The target is pyruvate kinase from Bacillales, possibly a single domain of it: MNSHKYTLDRYEGDYAIFLKRPDELEQLRIHKQNLGQELEEGVIVQITEDGKGYTIELLQEDTKNAKKQINDLINELKNKNK

The starting antibody Fv, numbered sequentially along each chain: VH: QVQLVQSGAEVKKPGSSVKVSCKASGGSIRNLVISWVRQAPGQGLEWMGWINSARGKTNYAQKFQGRVIITADESSNTAYMELNSLKSEDTAVYYCAKLYKDFEGGGERTRTIGFDIWGQGTMVTVSS VL: DIVLTQTPLSLPVSLGDQASISCRSSQSLLQSDGNTYLHWYLQKPGQSPKLLIYKVSNRFSGVPDRFSGSGSGTDFTLKISRVEAEDLGVYFCSQKDEYGVFTFGAGTKLELK

Predicted structure:
Amino acid sequence: MNSHKYTLDRYEGDYAIFLKRPDELEQLRIHKQNLGQELEEGVIVQITEDGKGYTIELLQEDTKNAKKQINDLINELKNKNK
Amino acid sequence: QVQLVQSGAEVKKPGSSVKVSCKASGGSIRNLVISWVRQAPGQGLEWMGWINSARGKTNYAQKFQGRVIITADESSNTAYMELNSLKSEDTAVYYCAKLYKDFEGGGERTRTIGFDIWGQGTMVTVSS
Amino acid sequence: DIVLTQTPLSLPVSLGDQASISCRSSQSLLQSDGNTYLHWYLQKPGQSPKLLIYKVSNRFSGVPDRFSGSGSGTDFTLKISRVEAEDLGVYFCSQKDEYGVFTFGAGTKLELK
């Protein structure tokens, strides 16, 4: 039984594409039917795999922190271009 | 099949900067992780950093932190590596390479395997 | 950063010989997901490196079966069962850690006696 944090990067067709944290280089794709919930791109989830399927838990605080980091980076880039 | 074509050789003075381009074809750079690796004459390979443009995420080797900037432009399908404050020891061939990402046989996980496609290399010579 | 130490640095051979190249890491390369991201590349003179073996033992597409990789933890080996002229060049091992940092070994030059 494996449990890891992932970022939902994008949807490609009927698949959600998750990136394994922290490096976000490994991909896991899960068919939309098997998500069990609607998930917005950019959310951070815990995915537990038990050999029969996936249990996906939205990590609210991790998602909030990741969104804050992205917004801070965007503001830094804007200031460099002034 | 993805191909990576790099800009031409450059001769630079110490203290200046260089920006090497890496144009992708056969696929969108948004779907790639592009890495930069250099090789000084007669030496081994040295990883500099990568960019995942879809995520706006970069990762730099500690040695180059503060001197290297890796970017990508989706409209031109081109990645760039800029190295600042050049020194003679920065003389090297600079490669871009992509990380292999393939959902083998309809599988759910990628075979993330390392750098499967490399550009032809760009010689950067730093001399006074 | 994880250091990869390759031995030997130069490996003279005759065509048809078996060749064996070692790569040792400064710490275990087994990651929390159960994978080991240890790869092998061949660079022929004047060419870009080419991927041969990924995740210890998997041959990349188009790589002949005379190439094999093995090992675990900190000790890894690339073997060529019967060296051909097209196999000559410099072999590099490489790894990625959990934070996406890549490092390379210094290389092993496979050359004719």
């Amino acid at each position: 039984m494996n449990s890891h944090k992932y970022t939902l990067d994008r949807y490609e067709g009927d698949y959600a594409i998750f990136l394994k944290r922290p490096d976000e280089l490994e991909q896991l794709r899960i068919h939309k039917q098997n998500l069990g919930q609607e998930l917005e791109e950019g959310v951070i989830v815990q995915i537990t795999e038990d050999g029969k399927g996936y249990t996906i838990e939205l990590l609210q605080e991790d998602t909030k922190n990741a969104k804050k980091q992205i917004n801070d980076l965007i503001n830094e880039l804007k200031n460099k271009n002034k | 099949q993805v191909q990576l074509v790099q800009s031409g050789a450059e001769v630079k003075k110490p203290g200046s900067s260089v920006k090497v381009s890496c144009k992708a074809s056969g696929g969108s750079i948004r779907n790639l992780v592009i890495s930069w690796v250099r090789q000084a004459p007669g030496q081994g390979l040295e990883w500099m950093g990568w960019i995942n443009s879809a995520r706006g995420k970069t990762n730099y080797a500690q040695k180059f932190q503060g001197r290297v900037i890796i970017t990508a432009d989706e409209s031109s399908n081109t990645a760039y590596m800029e190295l600042n404050s050049l020194k003679s020891e920065d003389t090297a061939v600079y490669y871009c390479a992509k990380l292999y990402k393939d959902f083998e046989g309809g599988g759910e996980r990628t075979r993330t395997i390392g750098f499967d496609i490399w550009g032809q290399g760009t010689m950067v010579t730093v001399s006074s | 950063d994880i250091v990869l130490t390759q031995t030997p640095l130069s490996l003279p051979v005759s065509l048809g010989d078996q060749a064996s190249i070692s790569c040792r890491s400064s710490q275990s390369l087994l990651q929390s997901d159960g994978n080991t991201y240890l790869h092998w590349y061949l660079q022929k003179p004047g060419q870009s490196p080419k991927l041969l073996i990924y995740k210890v033992s998997n041959r990349f597409s188009g790589v002949p079966d005379r190439f094999s990789g093995s090992g675990s933890g900190t000790d890894f080996t690339l073997k060529i069962s019967r060296v051909e002229a097209e196999d000559l060049g410099v072999y590099f091992c490489s790894q990625k850690d959990e934070y996406g940092v890549f490092t390379f070994g210094a290389g092993t030059k496979l050359e004719l006696k």

Every structure and outcome here is a computer prediction, and none is a laboratory measurement.

What happens with heavy-chain E108V and light-chain K96L together? E108, in CDR-H3, pairs backbones with target R29 and both hydrogen-bonds to and rests against target Y54, while K96, in CDR-L3, forms a salt bridge with target D23 and touches target L25. The candidate ranks below the starting design, which remains the running best. No reliable pose emerges. Both swaps remove polar groups, and either could be responsible.

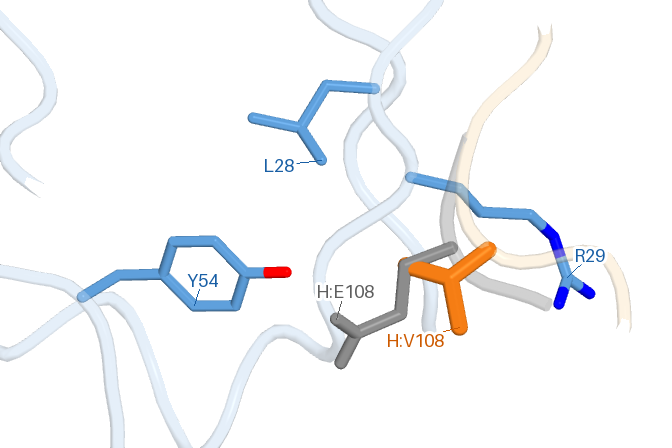
Heavy-chain E108V near target L28, R29 and Y54, with the old side chain gray, the new one orange and target residues blue. Only one of the repeated predictions is pictured each time, with dashes for its possible hydrogen bonds; the text counts only contacts that most of the models share.

How do heavy-chain G56N and G106S fare? G56, in CDR-H2, has no lasting target contact, and G106, in CDR-H3, only grazes target R29. The pair is predicted to be neutral and is not kept. Neither new side chain settles against the target, which probably explains the indifference.

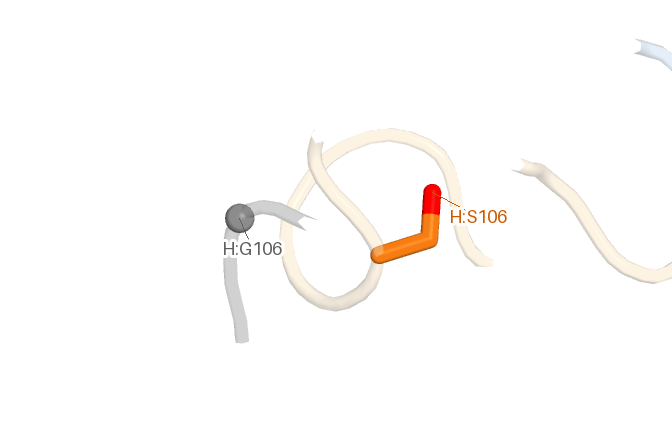
Heavy-chain G106S, with the old binder laid onto the new pose and no target residue close enough to draw.

What about light-chain K96Y alone, at the lysine that pairs with target D23 and touches L25? This swap is predicted to diminish binding, and the model finds no convincing pose. Tyrosine, like leucine before it, cannot offer the aspartate a positive charge, so the salt bridge likely matters.

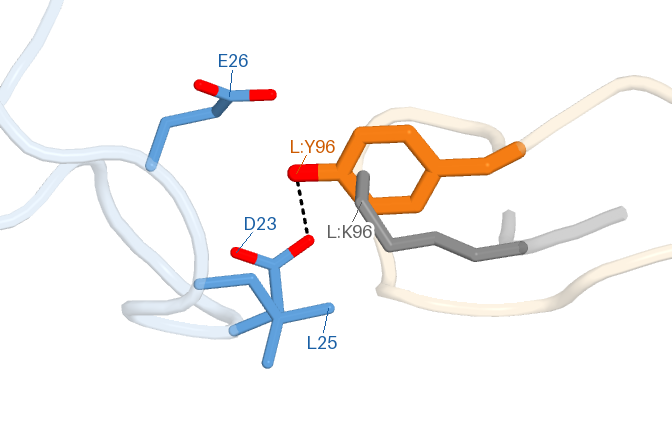
Light-chain K96Y beside target D23, L25 and E26.

What comes of heavy-chain G107K and T112M in CDR-H3? G107 brushes target R29, while T112 lies against target L25 and hydrogen-bonds to its backbone. The candidate ranks higher and becomes the running best. K107 still only brushes R29, and M112 packs against L25 with a backbone-to-backbone hydrogen bond. Heavy-chain R109 gains a salt bridge to target E26, although heavy-chain K57 loses its bridge to target E24 and light-chain Y37 its hydrogen bond to E26. Methionine plausibly suits the greasy leucine, but the credit cannot be divided between the swaps.

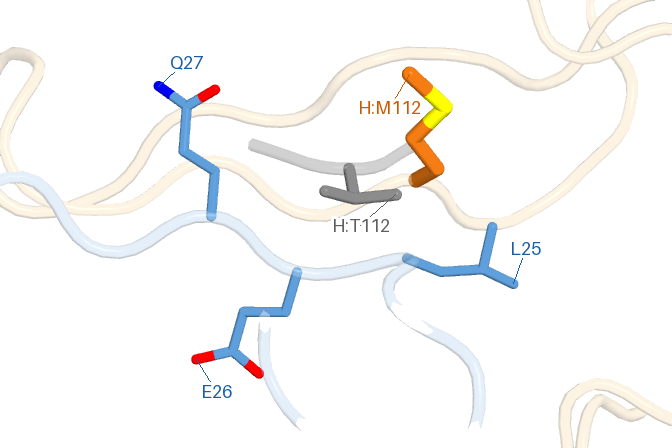
Heavy-chain T112M alongside target L25, E26 and Q27.

Where do heavy-chain E108W and light-chain D97R lead? E108 hydrogen-bonds to target Y54 and the R29 backbone, and D97, in CDR-L3, skims target D23. They are expected to reduce affinity sharply, and no trustworthy pose remains. Tryptophan may be too bulky, or the charge reversal may unsettle CDR-L3.

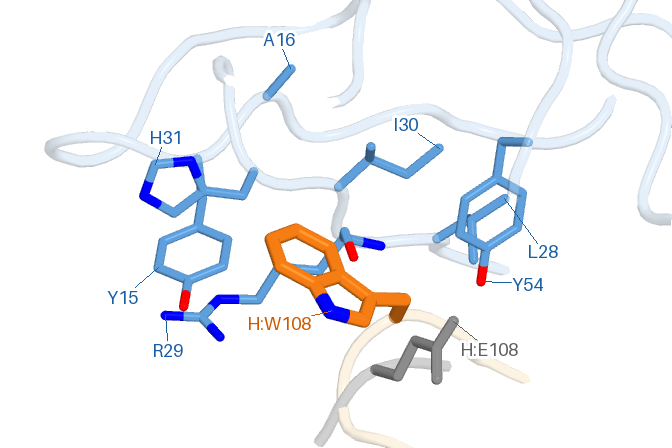
Heavy-chain E108W laid onto the earlier design's pose, among target residues including L28, R29, H31 and Y54.

How does heavy-chain L99I compare, at a CDR-H3 leucine that sits against target L25? It is far inferior by the score, with no dependable pose. Isoleucine is similarly hydrophobic but branches closer to the backbone, so shape is probably what counts here.

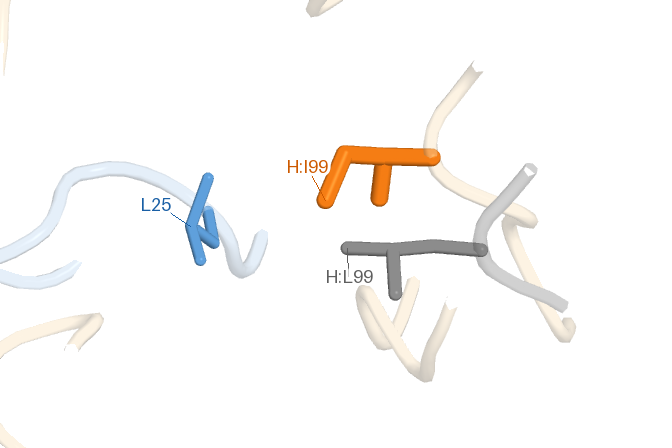
Heavy-chain L99I next to target L25.

What do heavy-chain R109K and light-chain S32K do? R109 forms salt bridges with target E26 and E49, hydrogen-bonds to Y6 and lies against E26 and L28. S32, in CDR-L1, hydrogen-bonds to target H4. The pair is predicted to be strongly deleterious, and the model cannot place the antibody with confidence. Lysine may be unable to reach as many partners as arginine's broad guanidinium group, though losing the serine could also contribute.

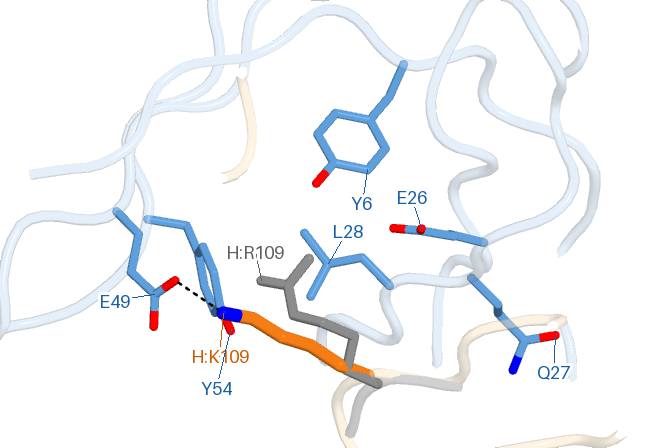
Heavy-chain R109K amid target Y6, E26, L28 and E49.

And heavy-chain R55H with light-chain E98H? R55, in CDR-H2, forms salt bridges with target D9 and E24 and packs against D9 and L19, while E98, in CDR-L3, has only glancing contact with target P22 and D23. The candidate ranks about level with the running best, which stays. H55 keeps the packing and hydrogen-bonds to D9, and H98 leans on P22. These contacts may offset the lost salt bridges.

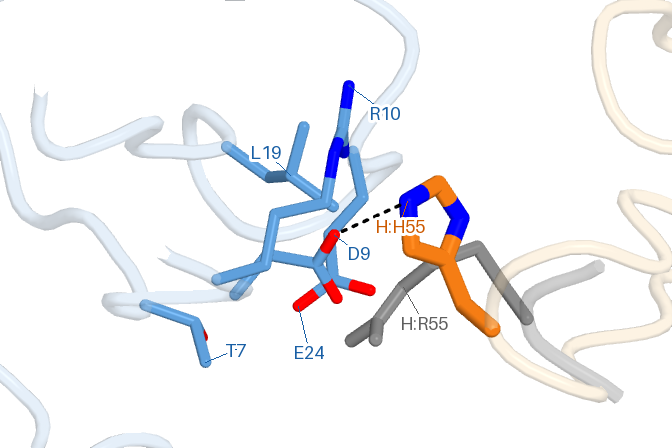
Heavy-chain R55H near target D9, L19 and E24.

What follows from heavy-chain F103E and light-chain Y99N? F103, in CDR-H3, has no persistent target contact, and Y99, in CDR-L3, rests on target P22. Together they are predicted to boost binding, and both enter the running best. E103 also stays clear of the target, and N99 just grazes P22 and D23. The contacts do not explain the gain.

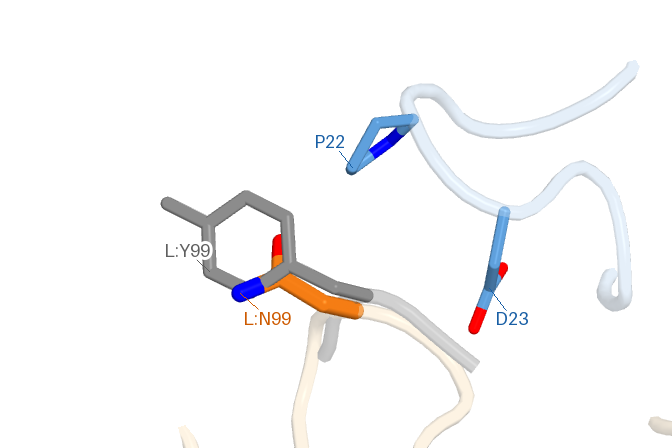
Light-chain Y99N beside target P22 and D23.

What is the effect of heavy-chain K107W, where lysine merely brushes target R29? The candidate ranks lower. Tryptophan packs against target Y15 and R29, but neighboring heavy-chain E108 loses its hydrogen bond to target Y54. The large ring may buy its contacts by nudging the loop out of place.

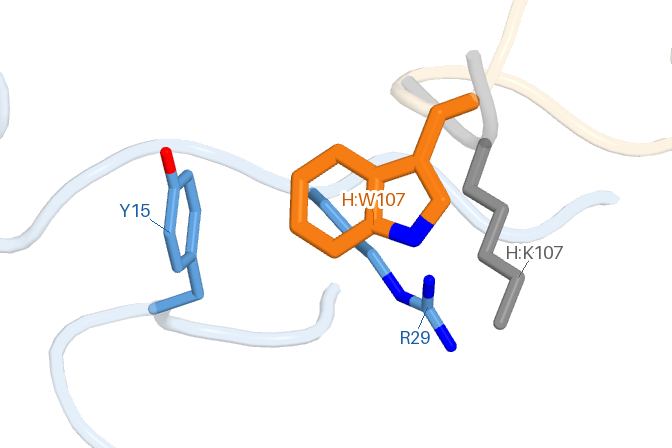
Heavy-chain K107W with target Y15 and R29.

How about heavy-chain E108H with light-chain D97P? E108 is bonded to target Y54 and the R29 backbone, and D97 is at the fringe of target D23. This combination is expected to reduce affinity. H108 preserves those bonds and adds packing on target L28 and Y54, while P97 has no stable contact. Heavy-chain R55, K57 and R109 lose packing on target D9, D23 and E26 respectively, so the cost may lie in a wider shift, perhaps caused by the rigid proline.

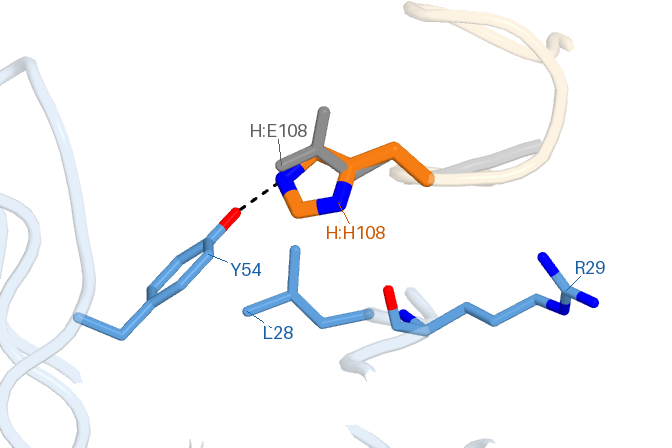
Heavy-chain E108H near target L28, R29 and Y54.

What does heavy-chain T110I bring to a CDR-H3 position that pairs backbones with target Q27? The swap is predicted to be beneficial and joins the running best. I110 keeps the pairing and now also packs against Q27. Isoleucine, like threonine, favors an extended backbone, and its larger nonpolar surface probably covers the target strand better.

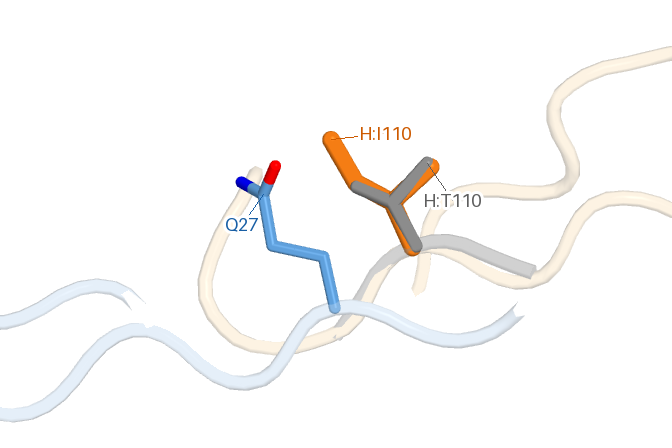
Heavy-chain T110I beside target Q27.

Where do heavy-chain L99Y and light-chain Y37S land? L99 contacts target L25, and Y37, in CDR-L1, by now only skims target E26. The candidate is inferior by the score. Y99 still meets L25 and S37 makes no lasting contact, but heavy-chain R109 loses its salt bridge to E26, and heavy-chain R111 comes near the like-charged target K20. Either swap could have disturbed this charge network.

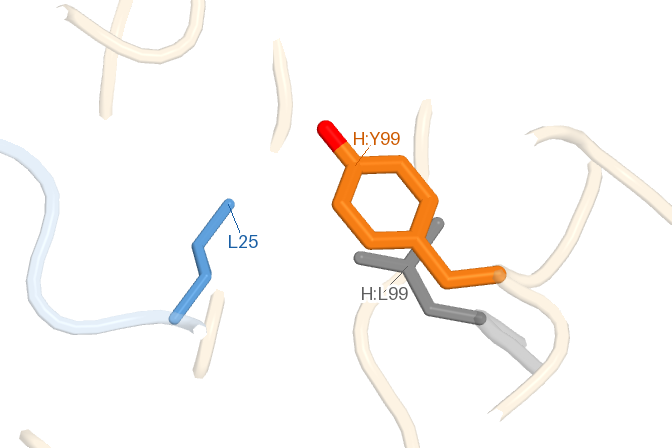
Heavy-chain L99Y next to target L25.

What happens with heavy-chain R109F and light-chain N99H? R109 engages target Y6, E26, L28 and E49, whereas N99 lightly touches target P22 and D23. The candidate ranks much lower. F109 packs against L28 and E49 without the arginine's polar bonds, and H99 rests on P22. Heavy-chain R111 also loses its salt bridge to E26, and heavy-chain M112 its backbone bond to target L25. An uncharged ring is likely a poor partner for these glutamates.

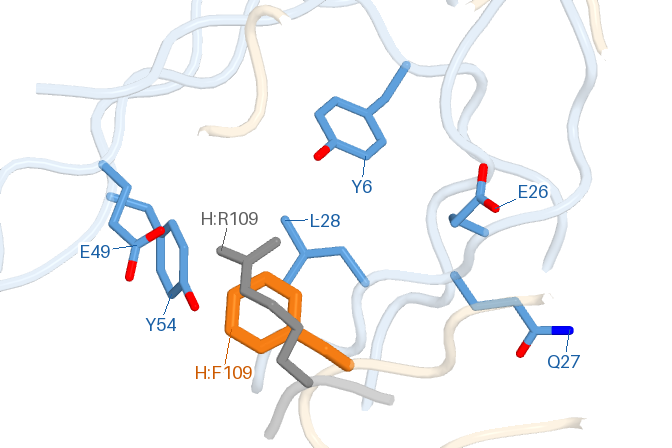
Heavy-chain R109F among target Y6, E26, L28 and E49.

How do heavy-chain R55K and R109S perform together? R55 bridges to target D9 and E24 and touches L19, and R109 bridges to target E26 and E49 while contacting Y6 and L28. They are predicted to diminish binding greatly. K55 retains D9 and L19 but loses E24 and sits near the positive target R10. S109 scarcely reaches target Q27 and L28, and heavy-chain R111 again loses its bridge to E26. Every candidate lacking R109 ranks far lower, which points to that arginine, although each carries a second swap.

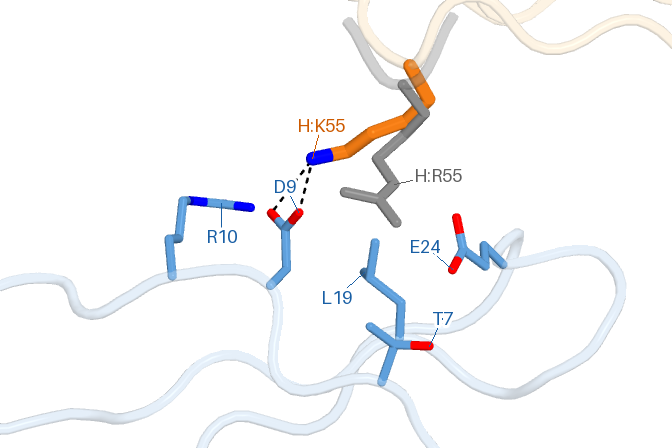
Heavy-chain R55K near target D9, R10, L19 and E24.

What about heavy-chain R111I alone, at a CDR-H3 arginine that lies against target E26 and forms a salt bridge with it? It is predicted to be severely deleterious. I111 still touches E26, but the bridge is gone and heavy-chain R109 no longer packs against target L28. The glutamate appears to need a countercharge as well as contact.

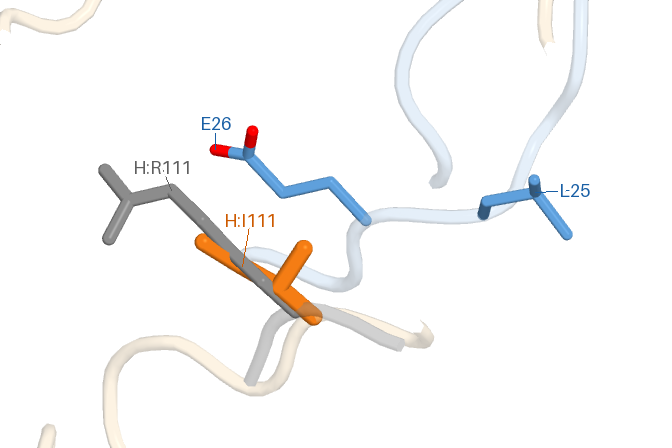
Heavy-chain R111I beside target L25 and E26.

What comes of heavy-chain K107G and E108I? K107 grazes target R29, and E108 bonds to the R29 backbone and to target Y54. The candidate is on a par with the running best by the score and is not adopted. G107 still grazes R29, and I108 keeps the backbone pairing without the Y54 bond. That bond therefore seems dispensable, at least beside a glycine.

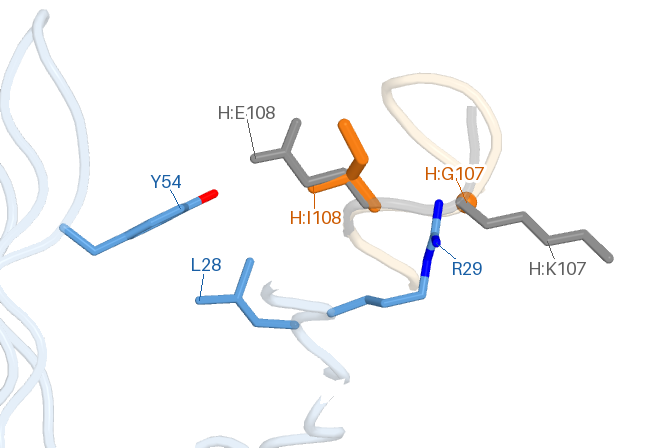
Heavy-chain E108I and K107G near target L28, R29 and Y54.

The best design overall carries heavy-chain F103E, G107K, T110I and T112M plus light-chain Y99N. It ranks far above the start, with a confidently predicted interface.

Its sequence: VH: QVQLVQSGAEVKKPGSSVKVSCKASGGSIRNLVISWVRQAPGQGLEWMGWINSARGKTNYAQKFQGRVIITADESSNTAYMELNSLKSEDTAVYYCAKLYKDEEGGKERIRMIGFDIWGQGTMVTVSS VL: DIVLTQTPLSLPVSLGDQASISCRSSQSLLQSDGNTYLHWYLQKPGQSPKLLIYKVSNRFSGVPDRFSGSGSGTDFTLKISRVEAEDLGVYFCSQKDENGVFTFGAGTKLELK

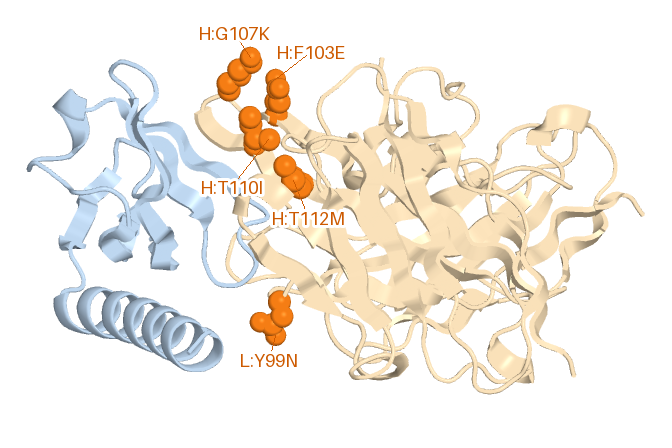
The final complex, with the target pale blue, the binder pale orange and side chains that differ from the start as orange spheres.

Against this target, the predictions favor a CDR-H3 that runs along the target's backbone, with heavy-chain positions 108, 110 and 112 pairing with R29, Q27 and L25. Isoleucine is preferred to threonine at 110, and methionine at 112 is part of a favorable pair of swaps. Target L25 sits in a hydrophobic cradle of heavy-chain V33, W50, L99 and M112, where leucine is the favored shape at 99.

The target's acidic residues appear to want positive partners: heavy-chain R109 for E26 and E49, heavy-chain R111 for E26, and light-chain K96 for D23. Heavy-chain R55 serves target D9 and E24, though histidine seems tolerated there, at least alongside light-chain E98H. The predictions argue against removing the charge at heavy-chain 111 or light-chain 96, replacing heavy-chain R109 even with lysine, or putting tryptophan at heavy-chain 107, where extra contact comes with a lower rank.